A binder at this site faces a mixed chemical problem. The target, an SRPBCC family protein from Planococcaceae, presents nonpolar side chains on both helices and strands, with acidic and basic residues close by. Covering the greasy surface releases water, but burying a charge without a partner is costly. All structures and outcomes here are predictions from a structural model, plausible but untested.

Target sequence: MKWEKEIEIDAPIETVWGLFDEAHPQRIMPKVESNEWIVQNEPLTGSSYKQTYREGTRTESYLVTITEFKDEPDEKVKAIQFVLANLFETTLTFDLQKLSENTTRFRYLGSNVGINLVGKTMLKLGKKQENGGPVVEEFIQRVKREAEKDAREERE

Starting minibinder: KKKKKKKMLKKFNLNKVKRVIKMFLDFAEKLKKSGLSEDEAIKALEKEAKKHEDVVDKVFYMMFGSGDDDDDDFQ

Backbone model:
Amino acid sequence: MKWEKEIEIDAPIETVWGLFDEAHPQRIMPKVESNEWIVQNEPLTGSSYKQTYREGTRTESYLVTITEFKDEPDEKVKAIQFVLANLFETTLTFDLQKLSENTTRFRYLGSNVGINLVGKTMLKLGKKQENGGPVVEEFIQRVKREAEKDAREERE
Amino acid sequence: KKKKKKKMLKKFNLNKVKRVIKMFLDFAEKLKKSGLSEDEAIKALEKEAKKHEDVVDKVFYMMFGSGDDDDDDFQ
Repeated sequence: MKWEKEIEIDAPIETVWGLFDEAHPQRIMPKVESNEWIVQNEPLTGSSYKQTYREGTRTESYLVTITEFKDEPDEKVKAIQFVLANLFETTLTFDLQKLSENTTRFRYLGSNVGINLVGKTMLKLGKKQENGGPVVEEFIQRVKREAEKDAREERE
Repeated sequence: KKKKKKKMLKKFNLNKVKRVIKMFLDFAEKLKKSGLSEDEAIKALEKEAKKHEDVVDKVFYMMFGSGDDDDDDFQ
């Protein structure tokens, strides 16, 4: 299962990139309670952290690995990989390109691969996951809103 | 803890999801030991998973990370 979405954001690339800070994930991933470094490299490629997700009164934790990291003035990339519910290996890629001093192109790529018979079966049965659907759209719009909010505050 | 009253009554139980996932994992392990091919095992799992479509739907909901559906209700 795969998706790819892109939008233009009326914010500088550094402003958008600031939202992808592992220490403060909640603005773009509001259900994430915390990220705790296990291995932190410089540059970040190969780094890993324990991500804790909250739903109601319950939490789940899983290992996240940064598989690709690029932080250049005109292009930034962060790719992460994790195992969800012991069923899927999920890869997410956040790709930012500078369009101008105040405009950024954000590309959001993802894939899910079943890691066992149950995960493969559930992917086969899932009919609403074409190009990620509304959930992927909600994420990219949240990134846009938060980045444009910060860009407005920076102009004050 | 202050909670949205109406959503608490409708909230899907994460513990049920975990138990049903474990049941499927245990069943899949039995199918592997029985000598079925991967495709044959997947077909057997599909048949069992149709009995628990609510759990299958919830797993896909968790995969995409949308958490705002329950928080948008006015109460």

Each trial makes several replacements in the incumbent, the best binder so far, which changes only when a variant beats it.

Let's talk about trial 1: N15Q, E38Q and M62D. The set hurts predicted binding, and the model cannot place the variant reliably. Binder E38, in helix 3, lies against target L117 and forms a salt bridge with K120, which neutral glutamine cannot reproduce. M62D also puts a charge near target E55 and L84, so either change could be responsible.

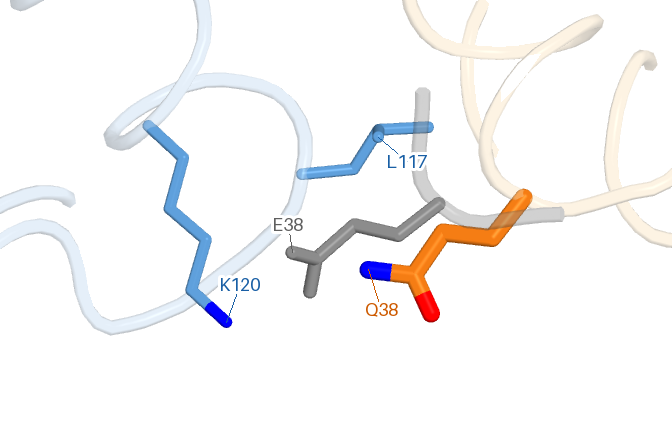
Binder replacement E38Q beside target L117 and K120, with the old side chain gray, the new one orange and target residues blue. Here and below, any dashes link polar atoms that lie close in one sampled model; the text goes by what most predictions agree on, which may be fewer bonds.

Trial 2 makes F60L, F64Q and G65Y, and the predicted call is better. The two helix 4 replacements give up some packing, with binder L60 retaining only target G126 and Q64 only V135. However, Y65 in the binder's tail reaches target M29, F82 and L92 and hydrogen bonds to Q51 and Y62. A ring with a polar tip suits that mixed surface and may outweigh the losses. All three are carried forward.

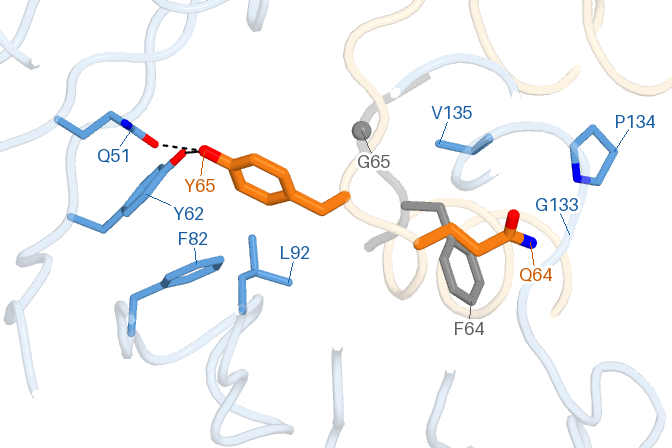
F64Q and G65Y among target Q51, Y62, F82, L92 and V135.

In trial 3, K18A, E46A, M63G and Y65D appear detrimental to predicted binding, and no dependable pose emerges. The alanines remove salt bridges to target E60 and K124. Glycine removes packing on target M1, F88 and L123, while aspartate brings a charge to the tyrosine's largely nonpolar site.

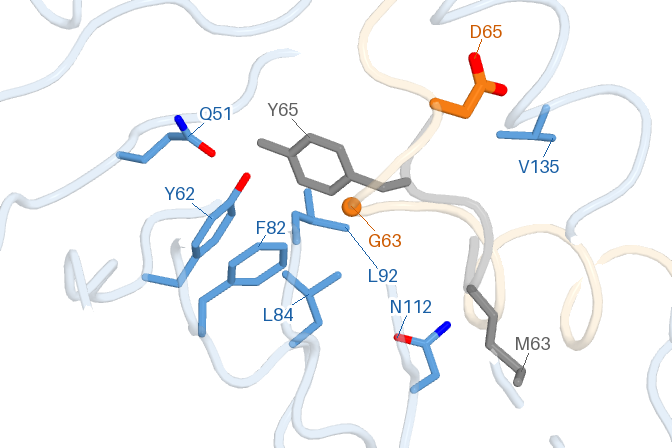
Y65D and M63G near target Q51, Y62, F82, L92 and N112.

The computed effect of trial 4, L45D with V59I, is strongly negative, leaving the binder's placement uncertain. Binder L45 covers target L117 and T121, where a carboxylate would probably lose water without gaining a partner. V59I is milder, although it adds bulk against target F88 and M122.

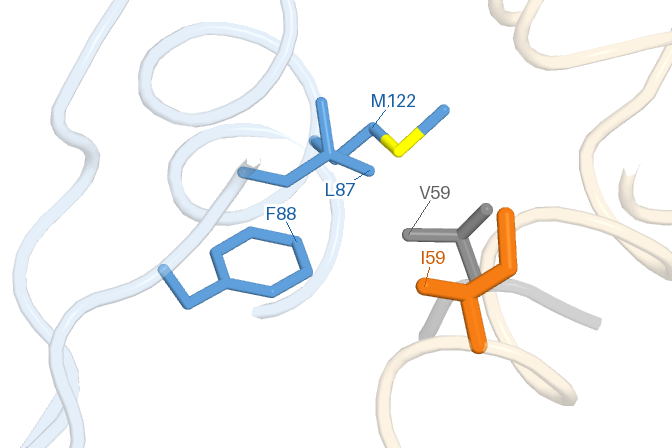
V59I beside target L87, F88 and M122.

So, trial 5, with A41S, Y65A and D69Y, versus the incumbent: they are predicted to bind about the same. Binder position 41 still only grazes target L117. A65 loses the tyrosine's contacts, while Y69 trades a salt bridge with target R142 for packing on Y53 and a hydrogen bond to E55. One ring may compensate for the other, and the incumbent stays.

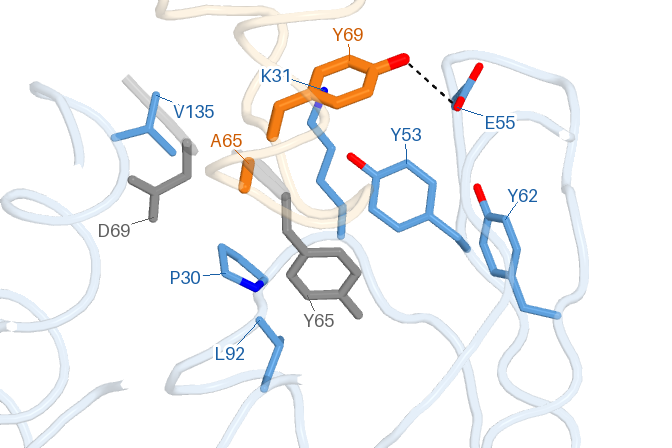
Y65A and D69Y near target Y53, E55, Y62 and L92.

According to the prediction, K18A, F24I and D68Q make the binder much worse at holding the target in trial 6, and its pose is unresolved. D68Q removes a charge near target E138, which ought to help. The likelier costs lie in binder helix 2, which loses its bridge to target E60 and the ring covering V118 and M122.

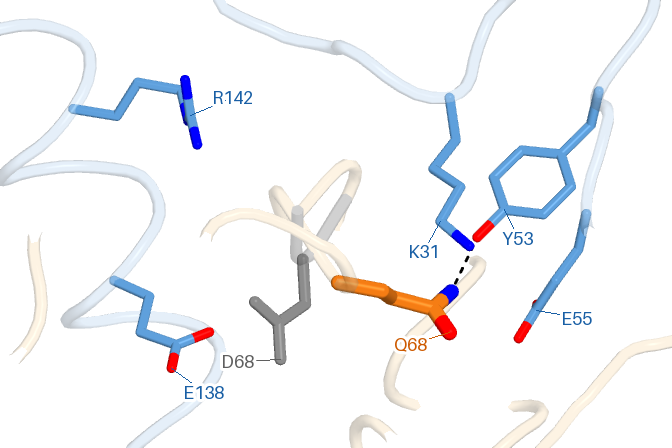
D68Q near target K31, E138 and R142.

Let's talk about trial 7: Y61W, D68L and Q75N. The combination helps predicted binding. Binder W61, in helix 4, covers target P134 and V135, a patch the tyrosine hardly reached. In the tail, L68 replaces an acid near target E138 with packing on M29 and F139, and its backbone hydrogen bonds to R142. Both plausibly bury more nonpolar surface, while N75 finds no lasting partner. This variant becomes the incumbent.

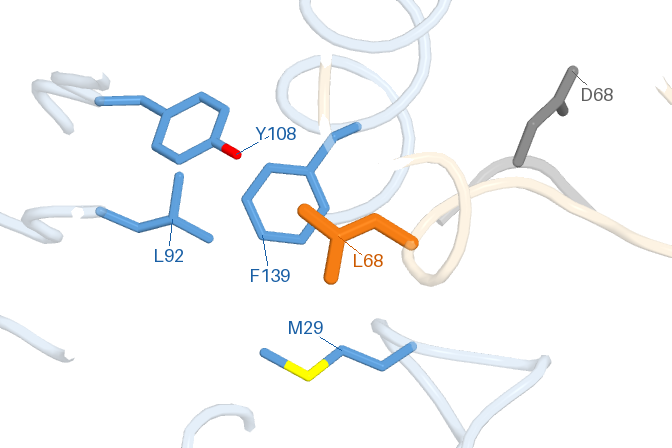
D68L among target M29, L92, Y108 and F139.

Trial 8 makes E46G, W61F, G67E and D69H, and the predicted call is worse. Binder G46 loses the bridge to target K124 and the packing on L125, and glycine tends to destabilize helices. The smaller ring of F61 slips off target P134 and V135. The new tail residues offer only glancing contacts in return.

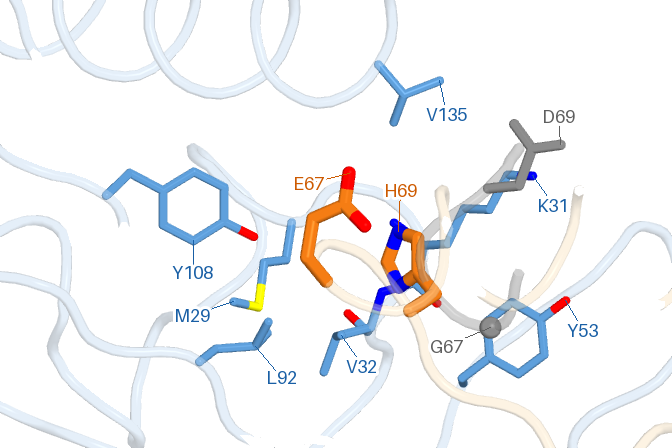
D69H and G67E near target M29, K31, Y53 and V135.

In trial 9, F24Y, L25R, I42R and K58R appear severely detrimental to predicted binding, with no trustworthy complex to inspect. Binder L25 rests on target V118 and I42 on T121. Arginines here bring positive charge toward a target helix that already carries K120 and K124, a plausible penalty, though the other replacements may contribute.

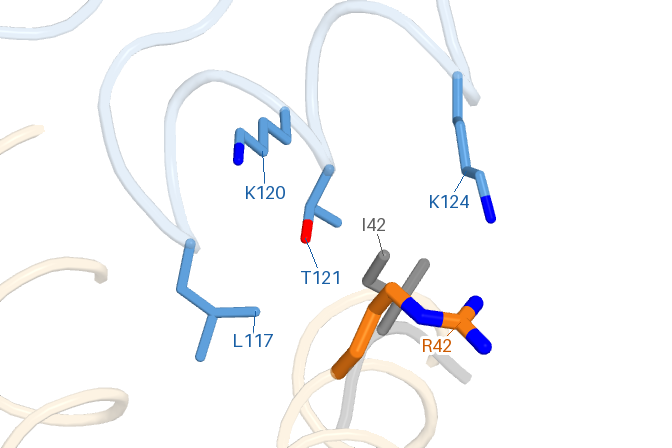
I42R beside target L117, K120, T121 and K124.

The modelled effect of trial 10, comprising K6L, I21V, Q64L and D71W, is strongly negative. Binder Q64 hydrogen bonds to target Q129 and the backbone of V135. Leucine cannot do this, and packs on target W3 and G132 instead. Binder L6 also forfeits a bridge to target E138, while V21 keeps its contact with L87 and W71 gains nothing steady. The lost polar pairings probably matter most.

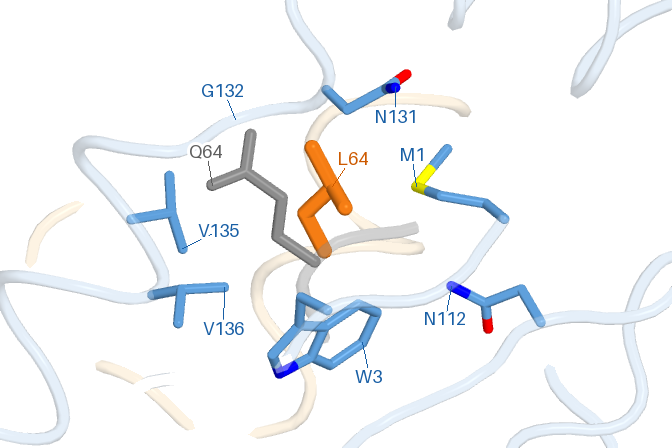
Q64L among target W3, G132, V135 and V136.

So, trial 11, with L14F, E38R and G67D, versus the incumbent: the variant is expected to bind far more weakly, and its position is doubtful. E38R turns the binder's partner for target K120 into a like charge. The larger ring at binder position 14 might also crowd target E55, and D67 adds another acid to the tail.

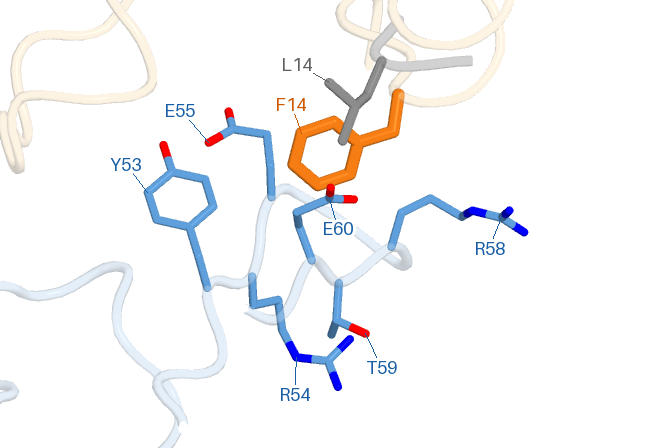
L14F beside target Y53, E55, R58 and E60.

According to the prediction, I42V, L60G and D69Y make the binder worse at holding the target in trial 12. Binder Y69 gains packing on target V135 and F139, and V42 shifts from T121 to L117. However, G60 loses touch with the target, and binder Q64 loses its hydrogen bond to the V135 backbone. Glycine may loosen helix 4 enough to cancel the tail's gains.

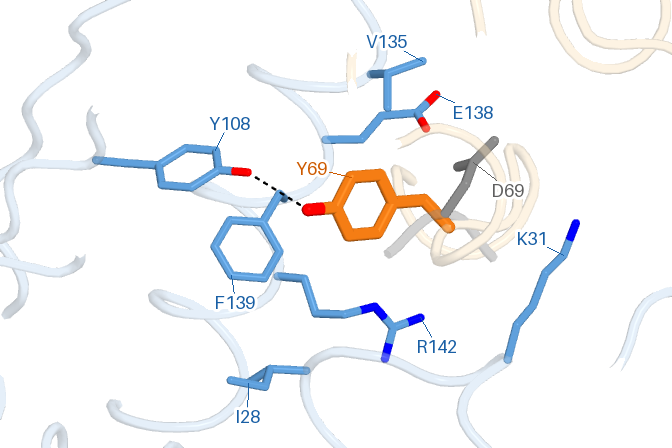
D69Y near target K31, V135, E138 and F139.

Let's talk about trial 13: K10Y, L60M and L68F. The set leaves predicted binding essentially unchanged. Binder M60 extends to target M122 and L125, and F68 reaches L92 and F94 while giving up F139 and R142. Y10 makes no stable contact, and binder K58 loses its bridge to target E55. Gains and losses seem to balance, so the incumbent stays.

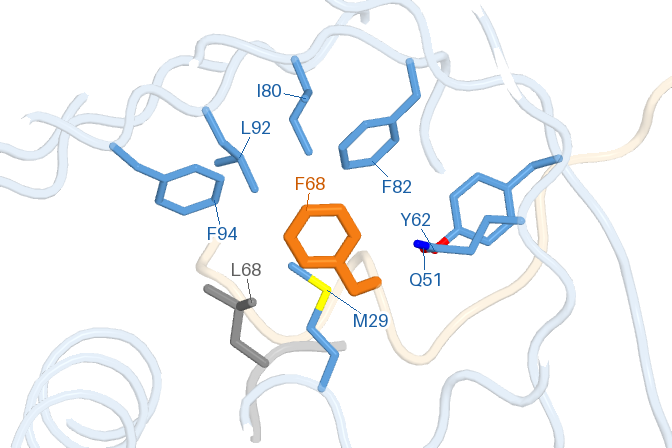
L68F among target M29, F82, L92 and F94.

Trial 14 pairs K2Y with M63A, and the predicted call is better. Binder Y2, in helix 1, lays a ring on target P134, where lysine had no steady contact. A63 keeps target M1, F88 and the backbone hydrogen bond to N112, suggesting that a small side chain suffices. Several other contacts disappear, so the contacts only partly explain the gain. Both replacements are kept.

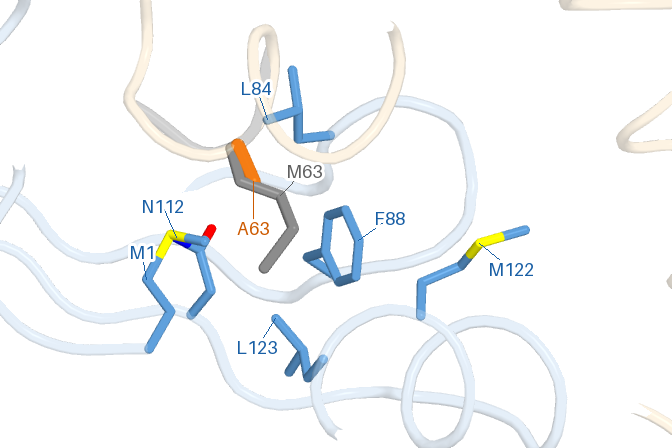
M63A among target M1, F88, N112 and L123.

In trial 15, N15D, A49L and S66P appear beneficial to predicted binding. Binder D15 turns a hydrogen bond with target R58 into a salt bridge. L49 reaches from binder helix 3 onto target T121, M122 and L125, which alanine is too short to cover. P66 packs on target F82 and L92 and may stiffen the tail. Each is a plausible contributor, and all join the incumbent.

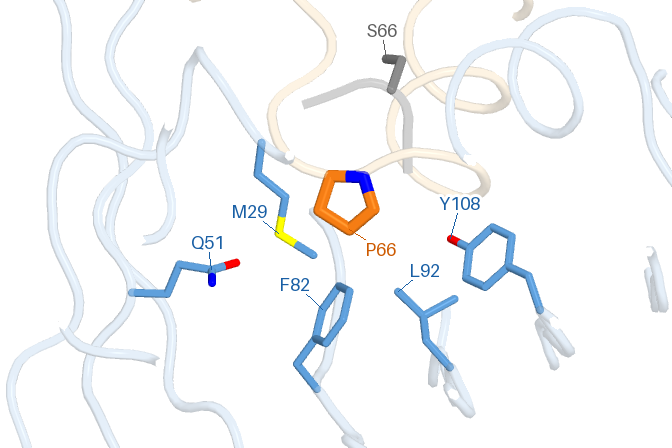
S66P near target M29, F82 and L92.

The computed effect of trial 16, comprising L14I, L25F and F74P, is about neutral. Binder I14 keeps a similar footing on target Y53 and R58, and F25 spreads from V118 onto N86, L87 and N116. P74, however, loses target Q141, R142 and R145, perhaps offsetting that gain. The incumbent remains.

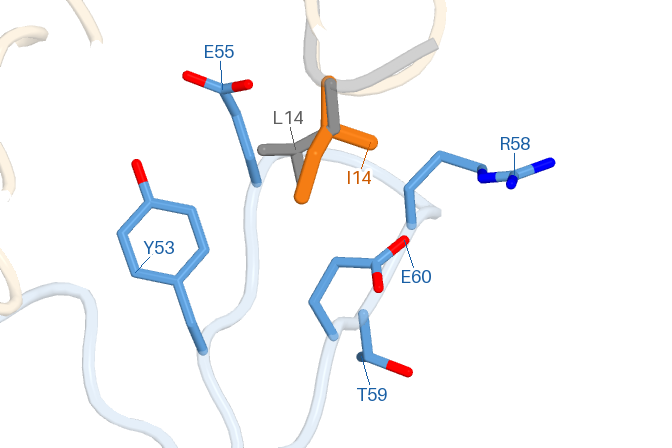
L14I beside target Y53, E55, R58 and E60.

So, trial 17, with A28R, L49F, D70F and F74L, versus the incumbent: the variant is predicted to bind more tightly. Binder R28 packs on target L117 and V118, presumably through its hydrocarbon stem, and F49 adds V118 to the leucine's contacts. F70 removes an acid near target E55, while L74 keeps the phenylalanine's partners. Broader coverage of the target helix may explain the gain, even though binder E46 stops packing on target K124 and L125. All four are carried forward.

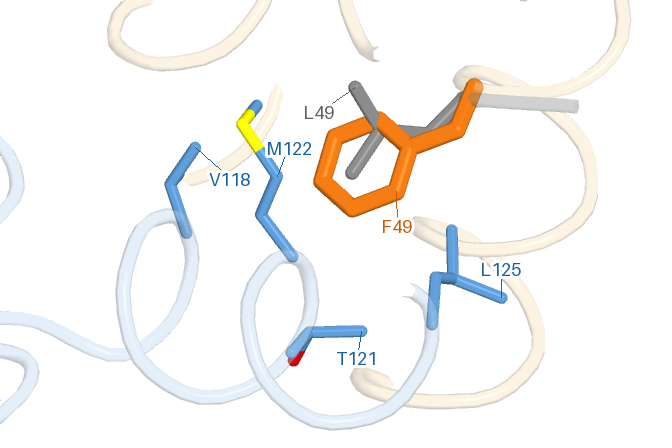
L49F against target V118, T121, M122 and L125.

According to the prediction, F12S, F24Y, G67E and D69E make the binder much worse at holding the target in trial 18. Binder S12 loses a marginal contact, and Y24 packs on target V118 and M122, possibly burying its hydroxyl. E67 packs on target M29 and K31, but E69 loses the salt bridge to K31. Binder Y2 also leaves target P134, V135 and E138. These changes do not clearly account for so large a drop.

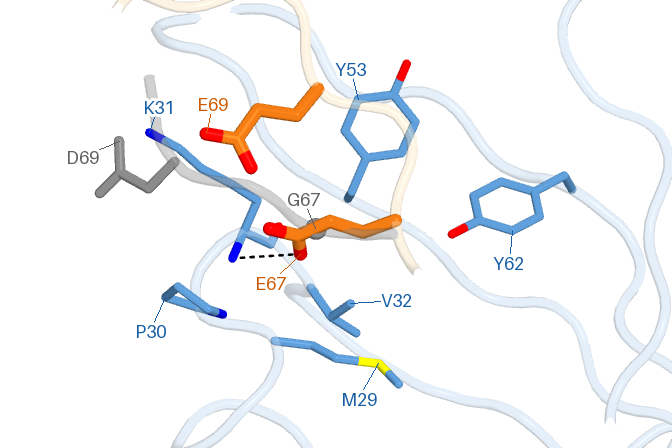
G67E and D69E near target M29, P30 and K31.

Let's talk about trial 19: F12S, N13D, L14A and A41D. The set badly hurts predicted binding, and the model settles on no convincing arrangement. Alanine is probably too short to reproduce the packing of binder L14 on target Y53, E55 and R58. The aspartates add charge near target E55 and the nonpolar L117, so the cause remains unassigned.

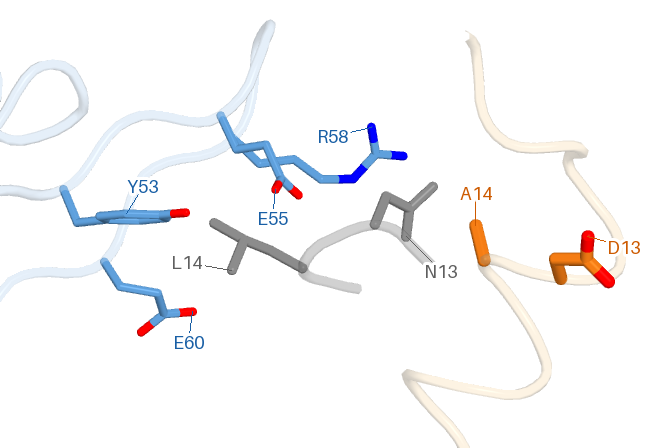
L14A and N13D near target Y53, E55, R58 and E60.

The best design is the one from trial 17. It is predicted to bind far better than the start, and its interface is modelled with confidence.

Final binder: KYKKKKKMLKKFNLDKVKRVIKMFLDFREKLKKSGLSEDEAIKALEKEFKKHEDVVDKVLWMAQYPGLDFDDDLN

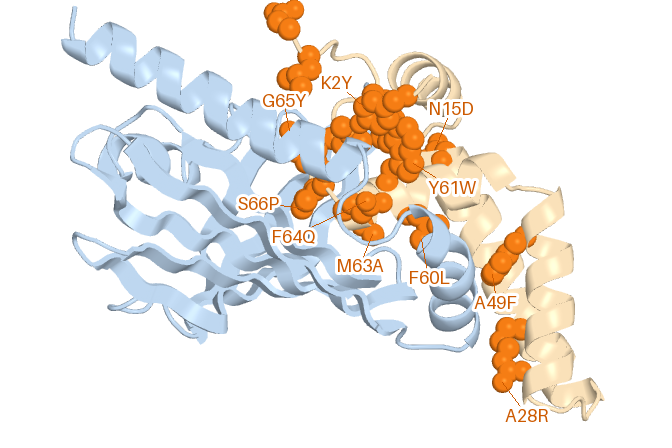
The final complex, with the target pale blue, the binder pale orange and side chains that differ from the start as orange spheres.

The predictions favor, first, broad nonpolar coverage of target L117, V118, T121, M122 and L125, supplied by binder F24, L25, I42, L45, F49 and the stem of R28. Helix 4 continues this surface with aliphatic V59, L60 and the small A63 against target F88. Aromatic binder residues Y2 and W61 cover target V135, while Q64 beside them seems best left able to hydrogen bond. In the tail, Y65 lies against target P30 and F139, and P66 against F82 and L92. Binder L14 covers target Y53, a role isoleucine can apparently share.

Around this packing, the predictions favor complementary charges: binder K6 with target E138, D15 with R58, K18 with E60, D69 with K31 and D72 with R142. They disfavor variants with glycine at binder helix positions 46, 60 or 63, new charges at 25, 41, 42 or 45, tyrosine at 24, an acid at 67, or loss of the acid at 38. Because every trial combines replacements, these are preferences inferred from groups, and no single residue's contribution is established.